Scientist: A glutamate sits between two histidines on a helix otherwise rich in leucine. It belongs to our target, a DUF2268 domain-containing putative Zn-dependent protease from Vibrio, possibly just one domain of it.

Target sequence: ELAAVLAHELPHLFRMRAGENGLTLGEVLIMEGLACHFERQVNGGIIPSLFELIKDRDWRPFYTEMKDKLTSLDYNFDAYFLGSDESRWPKYMGYWVGYNLVAEYLVNFYGSELDLVGAKAEIFYQ

Starting minibinder, 66 residues: MSRKQKFMLRIYNRILKAIDEYYEKQAEALEESDDDESRESIESKLEELDALRAIIEYEIEEVLSQ

In silico complex, binder last:
Amino acid sequence: ELAAVLAHELPHLFRMRAGENGLTLGEVLIMEGLACHFERQVNGGIIPSLFELIKDRDWRPFYTEMKDKLTSLDYNFDAYFLGSDESRWPKYMGYWVGYNLVAEYLVNFYGSELDLVGAKAEIFYQ
Amino acid sequence: MSRKQKFMLRIYNRILKAIDEYYEKQAEALEESDDDESRESIESKLEELDALRAIIEYEIEEVLSQ
Repeated sequence: ELAAVLAHELPHLFRMRAGENGLTLGEVLIMEGLACHFERQVNGGIIPSLFELIKDRDWRPFYTEMKDKLTSLDYNFDAYFLGSDESRWPKYMGYWVGYNLVAEYLVNFYGSELDLVGAKAEIFYQ
Repeated sequence: MSRKQKFMLRIYNRILKAIDEYYEKQAEALEESDDDESRESIESKLEELDALRAIIEYEIEEVLSQ
């Protein structure tokens, strides 16, 4: 639905216009993770449908594999986020990793999720 | 085209596609509407969608001109 797409995409524009965004792996992880949380908010708490096939998968091993590259601009976006023939990664796993990094941060966060729209990606790294 | 420009265009094109899909659904609903209140509501939404589409198209042109 249009509202869900806007809830997902507008935060991307905000972060990119703020000027700190070099589109490192870590930044993209958090941008997409936050976007999925905002999409969930607009959809009445229902997680995005792109997670349907991977929501029962443990995200932590995949995050561990990418941790050394969080500050890098040199990574394969398609392999981590969309899946590819050469990737052992499930489709959309990068989104799921980012979603859960944000979710872990939110456990003890007392503000609105919206207040995090511009937060530095590094605060979410484990 | 830079990585940032490609990412921005992807964002805007996703929004534009969603606008167009919703517009088509509303236009179809307008043709089927028999209630004045519903028709006025749908027409207002179509006008807002036209304005939003124009804004997104302008932003796309700005990215392409960089």

Colleague: That glutamate is the target's E9. The binder lays its first helix across it, while its second helix reaches the target's R17. Every structure and outcome here comes from computation, with nothing measured in an assay. Each round makes swaps in the binder and is compared with the parent, the best design so far.

Scientist: Start with R10Y/I11L/R14K. The binder's R10 and R14 form salt bridges with the target's E32 and E9 respectively, and I11 packs against its E9, H12 and L13. Is affinity likely to rise or fall?

Colleague: Likely to fall sharply, and no reliable pose emerges. Tyrosine cannot form a salt bridge and lysine offers fewer hydrogen bonds than arginine, so poorer pairing with the glutamates is plausible, though no swap is isolated.

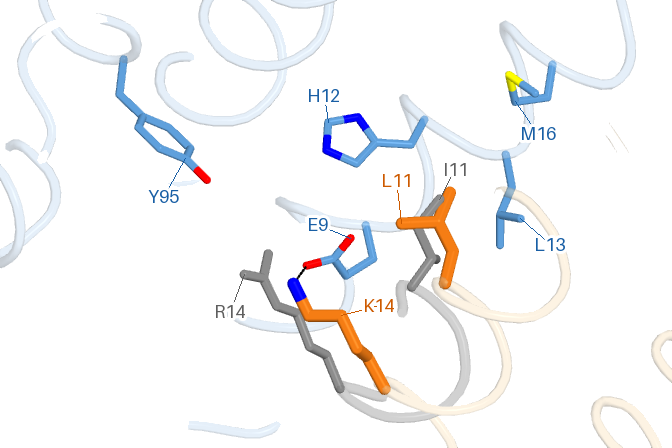
Binder swaps I11L and R14K near the target's E9, H12 and L13, with old side chains gray, new ones orange and target residues blue. Dashes in these pictures mark polar contacts in a single prediction; only those that persist from model to model count as bonds in the text.

Scientist: Next is F7Q/I15F. F7 rests on the target's M16, L23 and M31, and I15 on its L6 and E9. Does the variant hold on more tightly?

Colleague: Seemingly not; its predicted grip loosens greatly, and its placement is uncertain. Glutamine may be too polar for that greasy patch, or phenylalanine too bulky beside the target's helix.

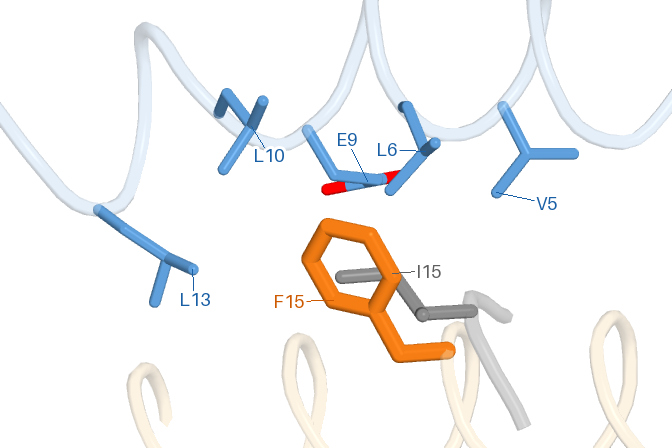
I15F beside the target's L6, E9 and L10.

Scientist: In I11V/L49Y/E59S, I11 again lies against the target's E9, H12 and L13, L49 grazes its L2, and E59 pairs with its R17. The consequence for binding?

Colleague: Decline, and a large one in the prediction. There is no trustworthy pose to inspect. Serine gives up the charge facing the target's R17, but either of the other swaps could also matter.

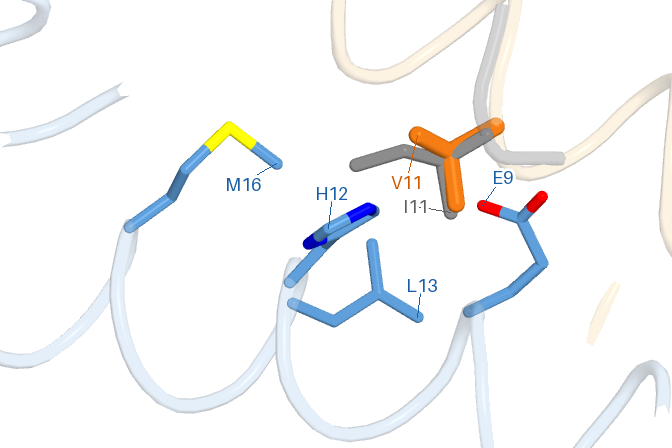
I11V near the target's E9, H12 and L13.

Scientist: What would you anticipate from R3F/K17A/E21R? R3 leans on the target's L23 and hydrogen-bonds to its L73 backbone. K17 and E21 have no lasting target contact.

Colleague: A predicted improvement, so this becomes the parent. F3 packs against the target's L23 and F77, R21 brushes its V5, and A17 stays clear. Elsewhere, I11 stops packing on the target's E9, and Y22 eases off its L2. A ring probably suits the nonpolar patch around position 3, although the credit belongs to the whole set.

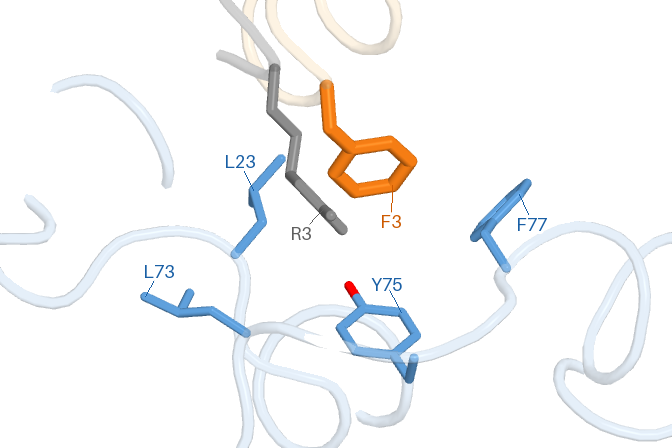
R3F among the target's L23, L73, Y75 and F77.

Scientist: Is R21P/K25L an upgrade on that parent? R21 only brushes the target's V5, and K25 makes no steady contact.

Colleague: No, it's a predicted downgrade. Neither new residue settles against the target. So little contact is lost that I suspect the proline, which lacks the backbone hydrogen-bond donor a helix needs.

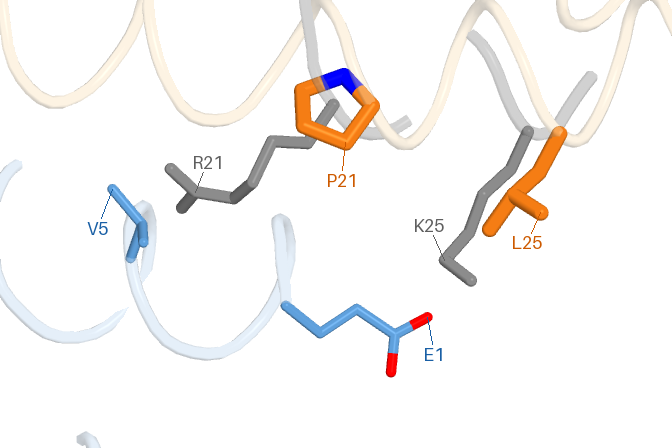
R21P and K25L with the target's E1 and V5.

Scientist: Take F3T/R14P. F3 sits on the target's L23 and F77, while R14 packs and pairs with its E9. Does this weaken binding?

Colleague: Yes, severely by the prediction, leaving no dependable pose. Threonine offers less nonpolar surface, and proline removes a charge while probably distorting the binding helix.

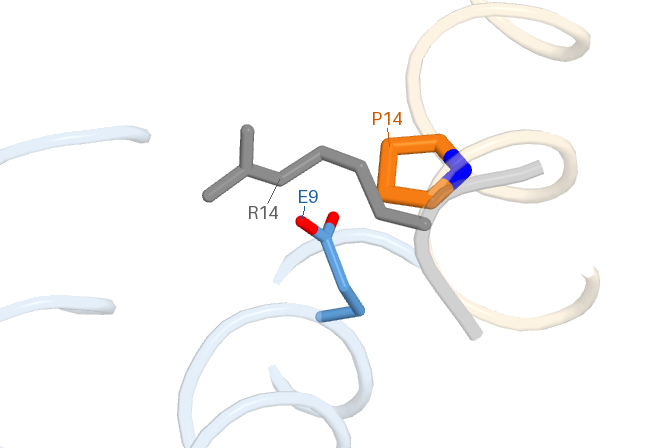
R14P opposite the target's E9.

Scientist: For Y12V/Y22V, Y12 packs against the target's L13, and Y22 just reaches its L2. Is a gain or a loss of affinity likelier?

Colleague: A large loss is expected, with the pose unresolved. Valine is much shorter and less comfortable in a helix. Position 12 had the firmer contact, making it my main suspect.

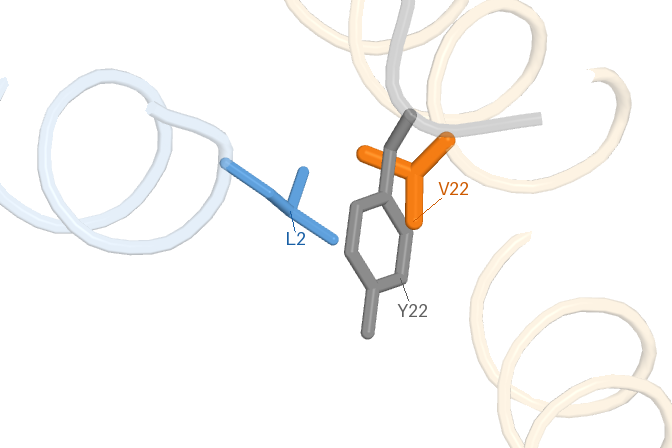
Y22V near the target's L2.

Scientist: Now F7M/I11S. In this parent, F7 touches the target's M16, L23, M31 and F77, and I11 its H12 and L13. Is the hold tighter?

Colleague: Seemingly yes, far tighter in the model, and both swaps carry forward. M7 keeps the target's M16, L23 and F77 but leaves M31. S11 hydrogen-bonds to the target's E9 and packs against E9 and L13. The binder's K4 also gains a hydrogen bond to the target's M16 backbone, and Y22 returns to its L2. Perhaps a small hydroxyl satisfies the glutamate while flexible methionine lets the helix settle; their shares can't be separated.

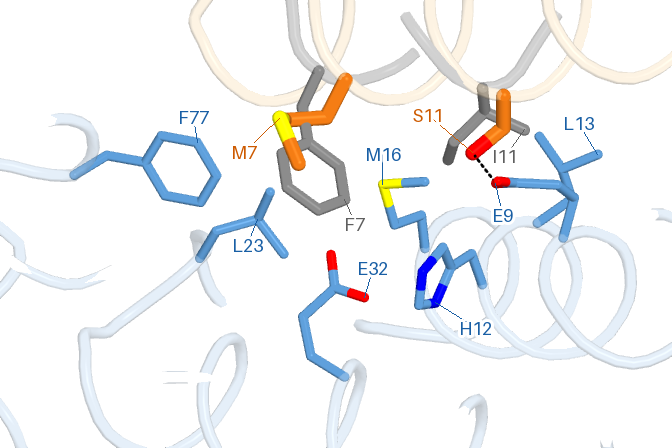
F7M and I11S with the target's E9, L13, M16, L23 and F77.

Scientist: Give me a verdict on D35S/E59D. D35 lies in the binder's loop without a steady target contact, and E59 forms the salt bridge with the target's R17.

Colleague: Unchanged, near enough, in predicted binding, so the parent stays. S35 remains out of contact and D59 keeps the salt bridge. A shorter acid apparently reaches well enough.

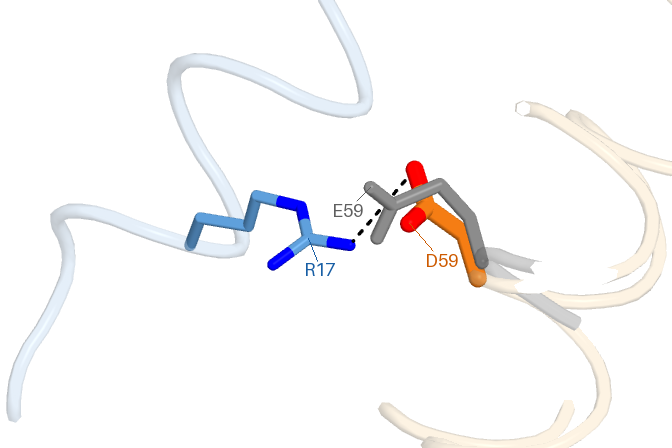
E59D facing the target's R17.

Scientist: What would you expect of S11H/E59Q? S11 hydrogen-bonds to the target's E9 and packs against E9 and L13, while E59 pairs with its R17.

Colleague: A steep predicted decline. H11 keeps the hydrogen bond and the packing, and adds the target's H12 and M16. Q59 hydrogen-bonds to the target's R17, but the charge pairing is gone. That loss, or crowding by histidine, may be responsible. Touching more residues need not mean fitting better.

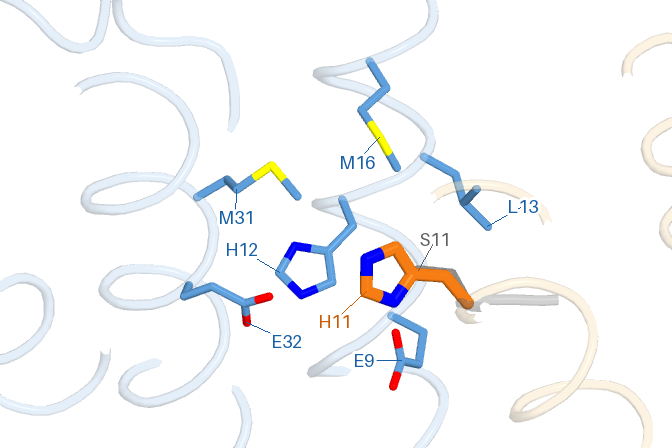
S11H near the target's E9, H12, L13 and M16.

Scientist: Consider K4E/I15H. K4 hydrogen-bonds to the target's backbone at M16 and G19 and lies along its M16 and L23. I15 meets its L6 and E9. Is that an upgrade?

Colleague: No, it's a major predicted downgrade, with no convincing pose. Glutamate cannot donate those hydrogen bonds, and histidine puts a polar ring against the target's leucine. Either might be costly.

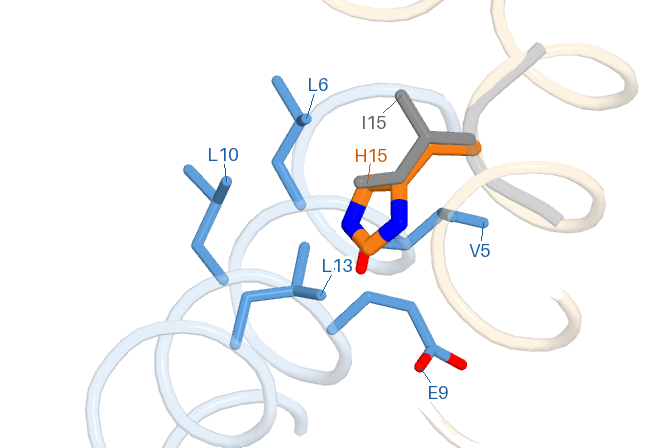
I15H near the target's L6, E9 and L10, with the variant laid onto the parent's pose.

Scientist: Does Y12L/A18V weaken binding? Y12 packs on the target's L13 and hydrogen-bonds to its R17, and A18 nestles against its L2 and V5.

Colleague: Yes, the prediction says it does. L12 retains the packing but loses the hydrogen bond. V18 touches the same residues as alanine, and the binder's Y22 picks up the target's E1. The missing hydroxyl could explain it, as could valine's extra bulk.

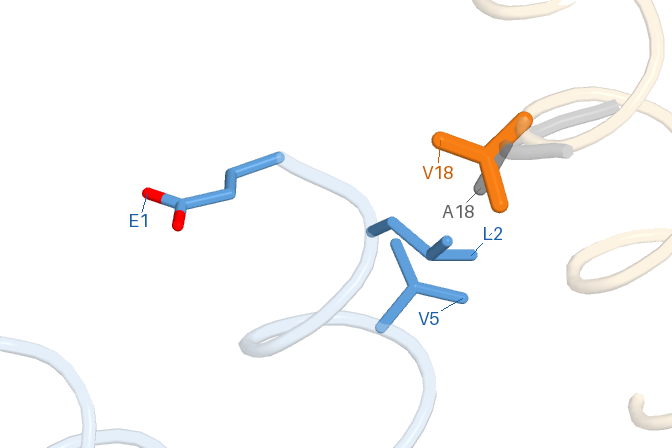
A18V beside the target's E1, L2 and V5.

Scientist: With K4V/Y22V, K4 starts with those backbone bonds to the target's M16 and G19 and its packing on M16 and L23. Y22 rests on the target's L2. Is affinity likely to go up or down?

Colleague: Likely neither; it probably holds, and we keep the parent. V4 packs against the target's M16, G22 and L23, V22 skims its L2, and the binder's R21 gains a salt bridge with its E1. These new contacts may offset the lost bonds. Tolerating Y22V here also points toward Y12V as the trouble in the earlier pair.

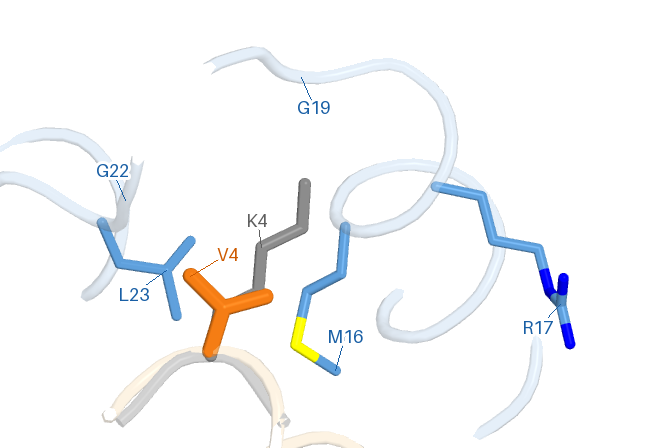
K4V near the target's M16, G19, G22 and L23.

Scientist: Next comes Y12W/R14Y/A18L. Y12 contacts the target's L13 and R17, R14 pairs with its E9, and A18 meets its L2 and V5. Does this grip more tightly?

Colleague: Seemingly not; the modelled grip is far looser and the pose unreliable. The salt bridge becomes impossible, and larger side chains at 12 and 18 may hold the helices apart.

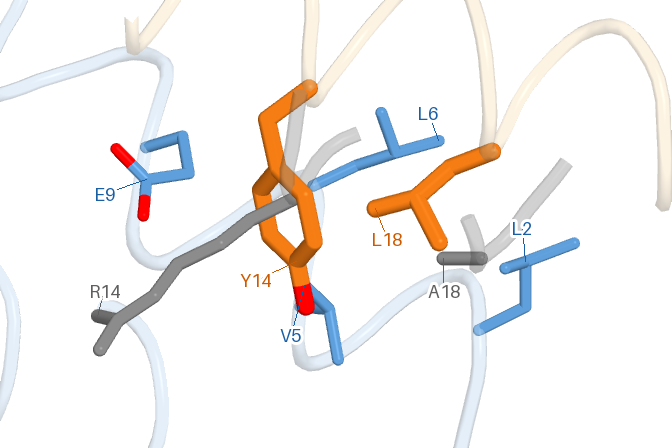
R14Y and A18L with the target's L2, V5, L6 and E9.

Scientist: A verdict on F3A/Y12F? F3 covers the target's L23 and F77, and Y12 has its packing on L13 and hydrogen bond to R17.

Colleague: Decline, predicted to be large. A3 hardly reaches the target's L23, and F12 keeps L13 without bonding to R17. The binder's K4 also slips off the target's L23, and M7 off its F77. The ring at 3 may support that whole cluster, but the lost hydroxyl is a suspect too.

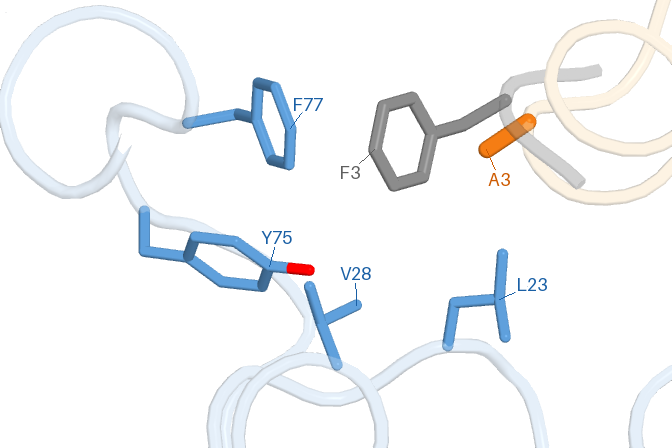
F3A beside the target's L23, Y75 and F77.

Scientist: What do you anticipate for Y12K/I15V? Y12 touches the target's L13 and R17, and I15 its L6 and E9.

Colleague: A large predicted decline. K12 still packs on the target's L13 but brings a positive charge close to its R17. V15 keeps the same partners, and the binder's R21 gains a salt bridge with the target's E1. Repulsion replacing a hydrogen bond is a likely cause, though valine may also fill its space less well.

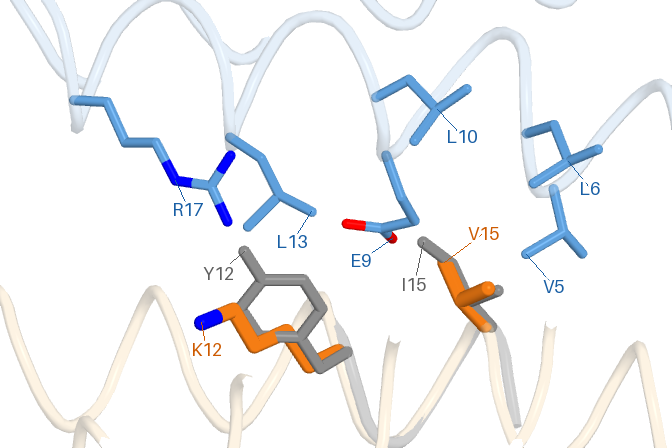
Y12K and I15V with the target's L6, E9, L13 and R17.

Scientist: Is Y22Q/E32N an upgrade on the parent? Y22 packs against the target's L2, and the binder's own E32 has no steady target contact.

Colleague: Yes, it's a predicted upgrade, and both swaps are kept. Neither Q22 nor N32 holds a contact with the target, so the contacts don't explain the gain.

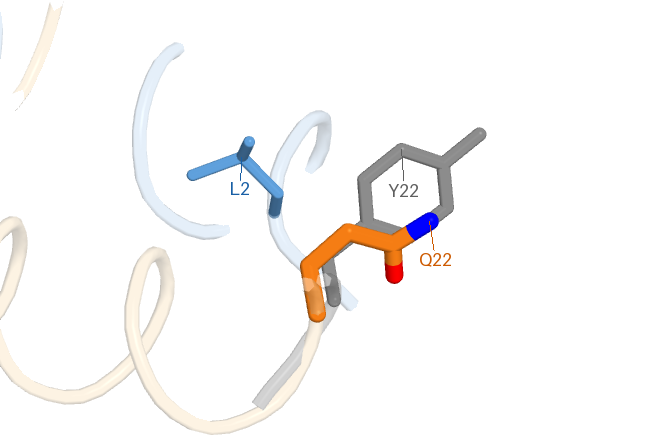
Y22Q near the target's L2.

Scientist: Which design comes out best overall?

Colleague: That one, carrying R3F/F7M/I11S/K17A/E21R/Y22Q/E32N. It is predicted to bind far better than the start, and its modelled interface is confident.

Final sequence: MSFKQKMMLRSYNRILAAIDRQYEKQAEALENSDDDESRESIESKLEELDALRAIIEYEIEEVLSQ

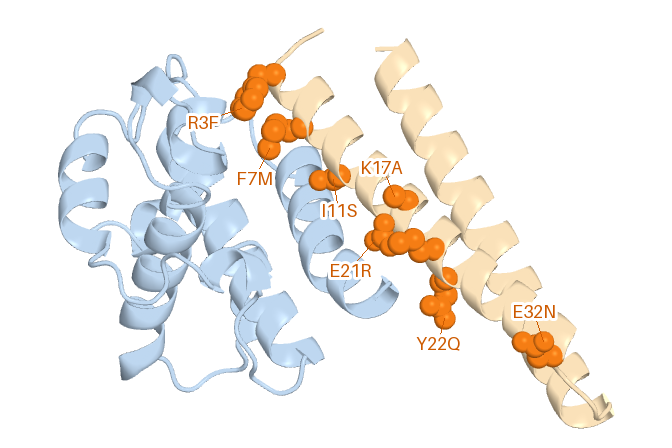
The final complex, with the target pale blue, the binder pale orange and side chains that differ from the start as orange spheres.

Scientist: So what does this target want from a binder?

Colleague: The predictions favor an unbroken helix with nonpolar contacts around a polar center. At one end, the binder's F3, M7 and M8, helped by K4, cover the target's L13, M16, L23 and F77. At the other, I15 and a small A18 fit against the target's L2, V5 and L6. Between them, a small hydroxyl at 11 and arginine at 14 engage the target's E9, while R10 pairs with its E32 and hydrogen-bonds to its Y95. The target's R17 is best served by tyrosine at 12 and an acid at 59, either glutamate or aspartate. Positions 4 and 22 allow some freedom.

Since the swaps came in groups, the warnings are inferences. The predictions argue against proline in the binding helix, shrinking F3, aromatic rings at 15, extra bulk at 11 or 18, removing the charges at 10, 14 or 59, and placing a positive charge beside the target's R17.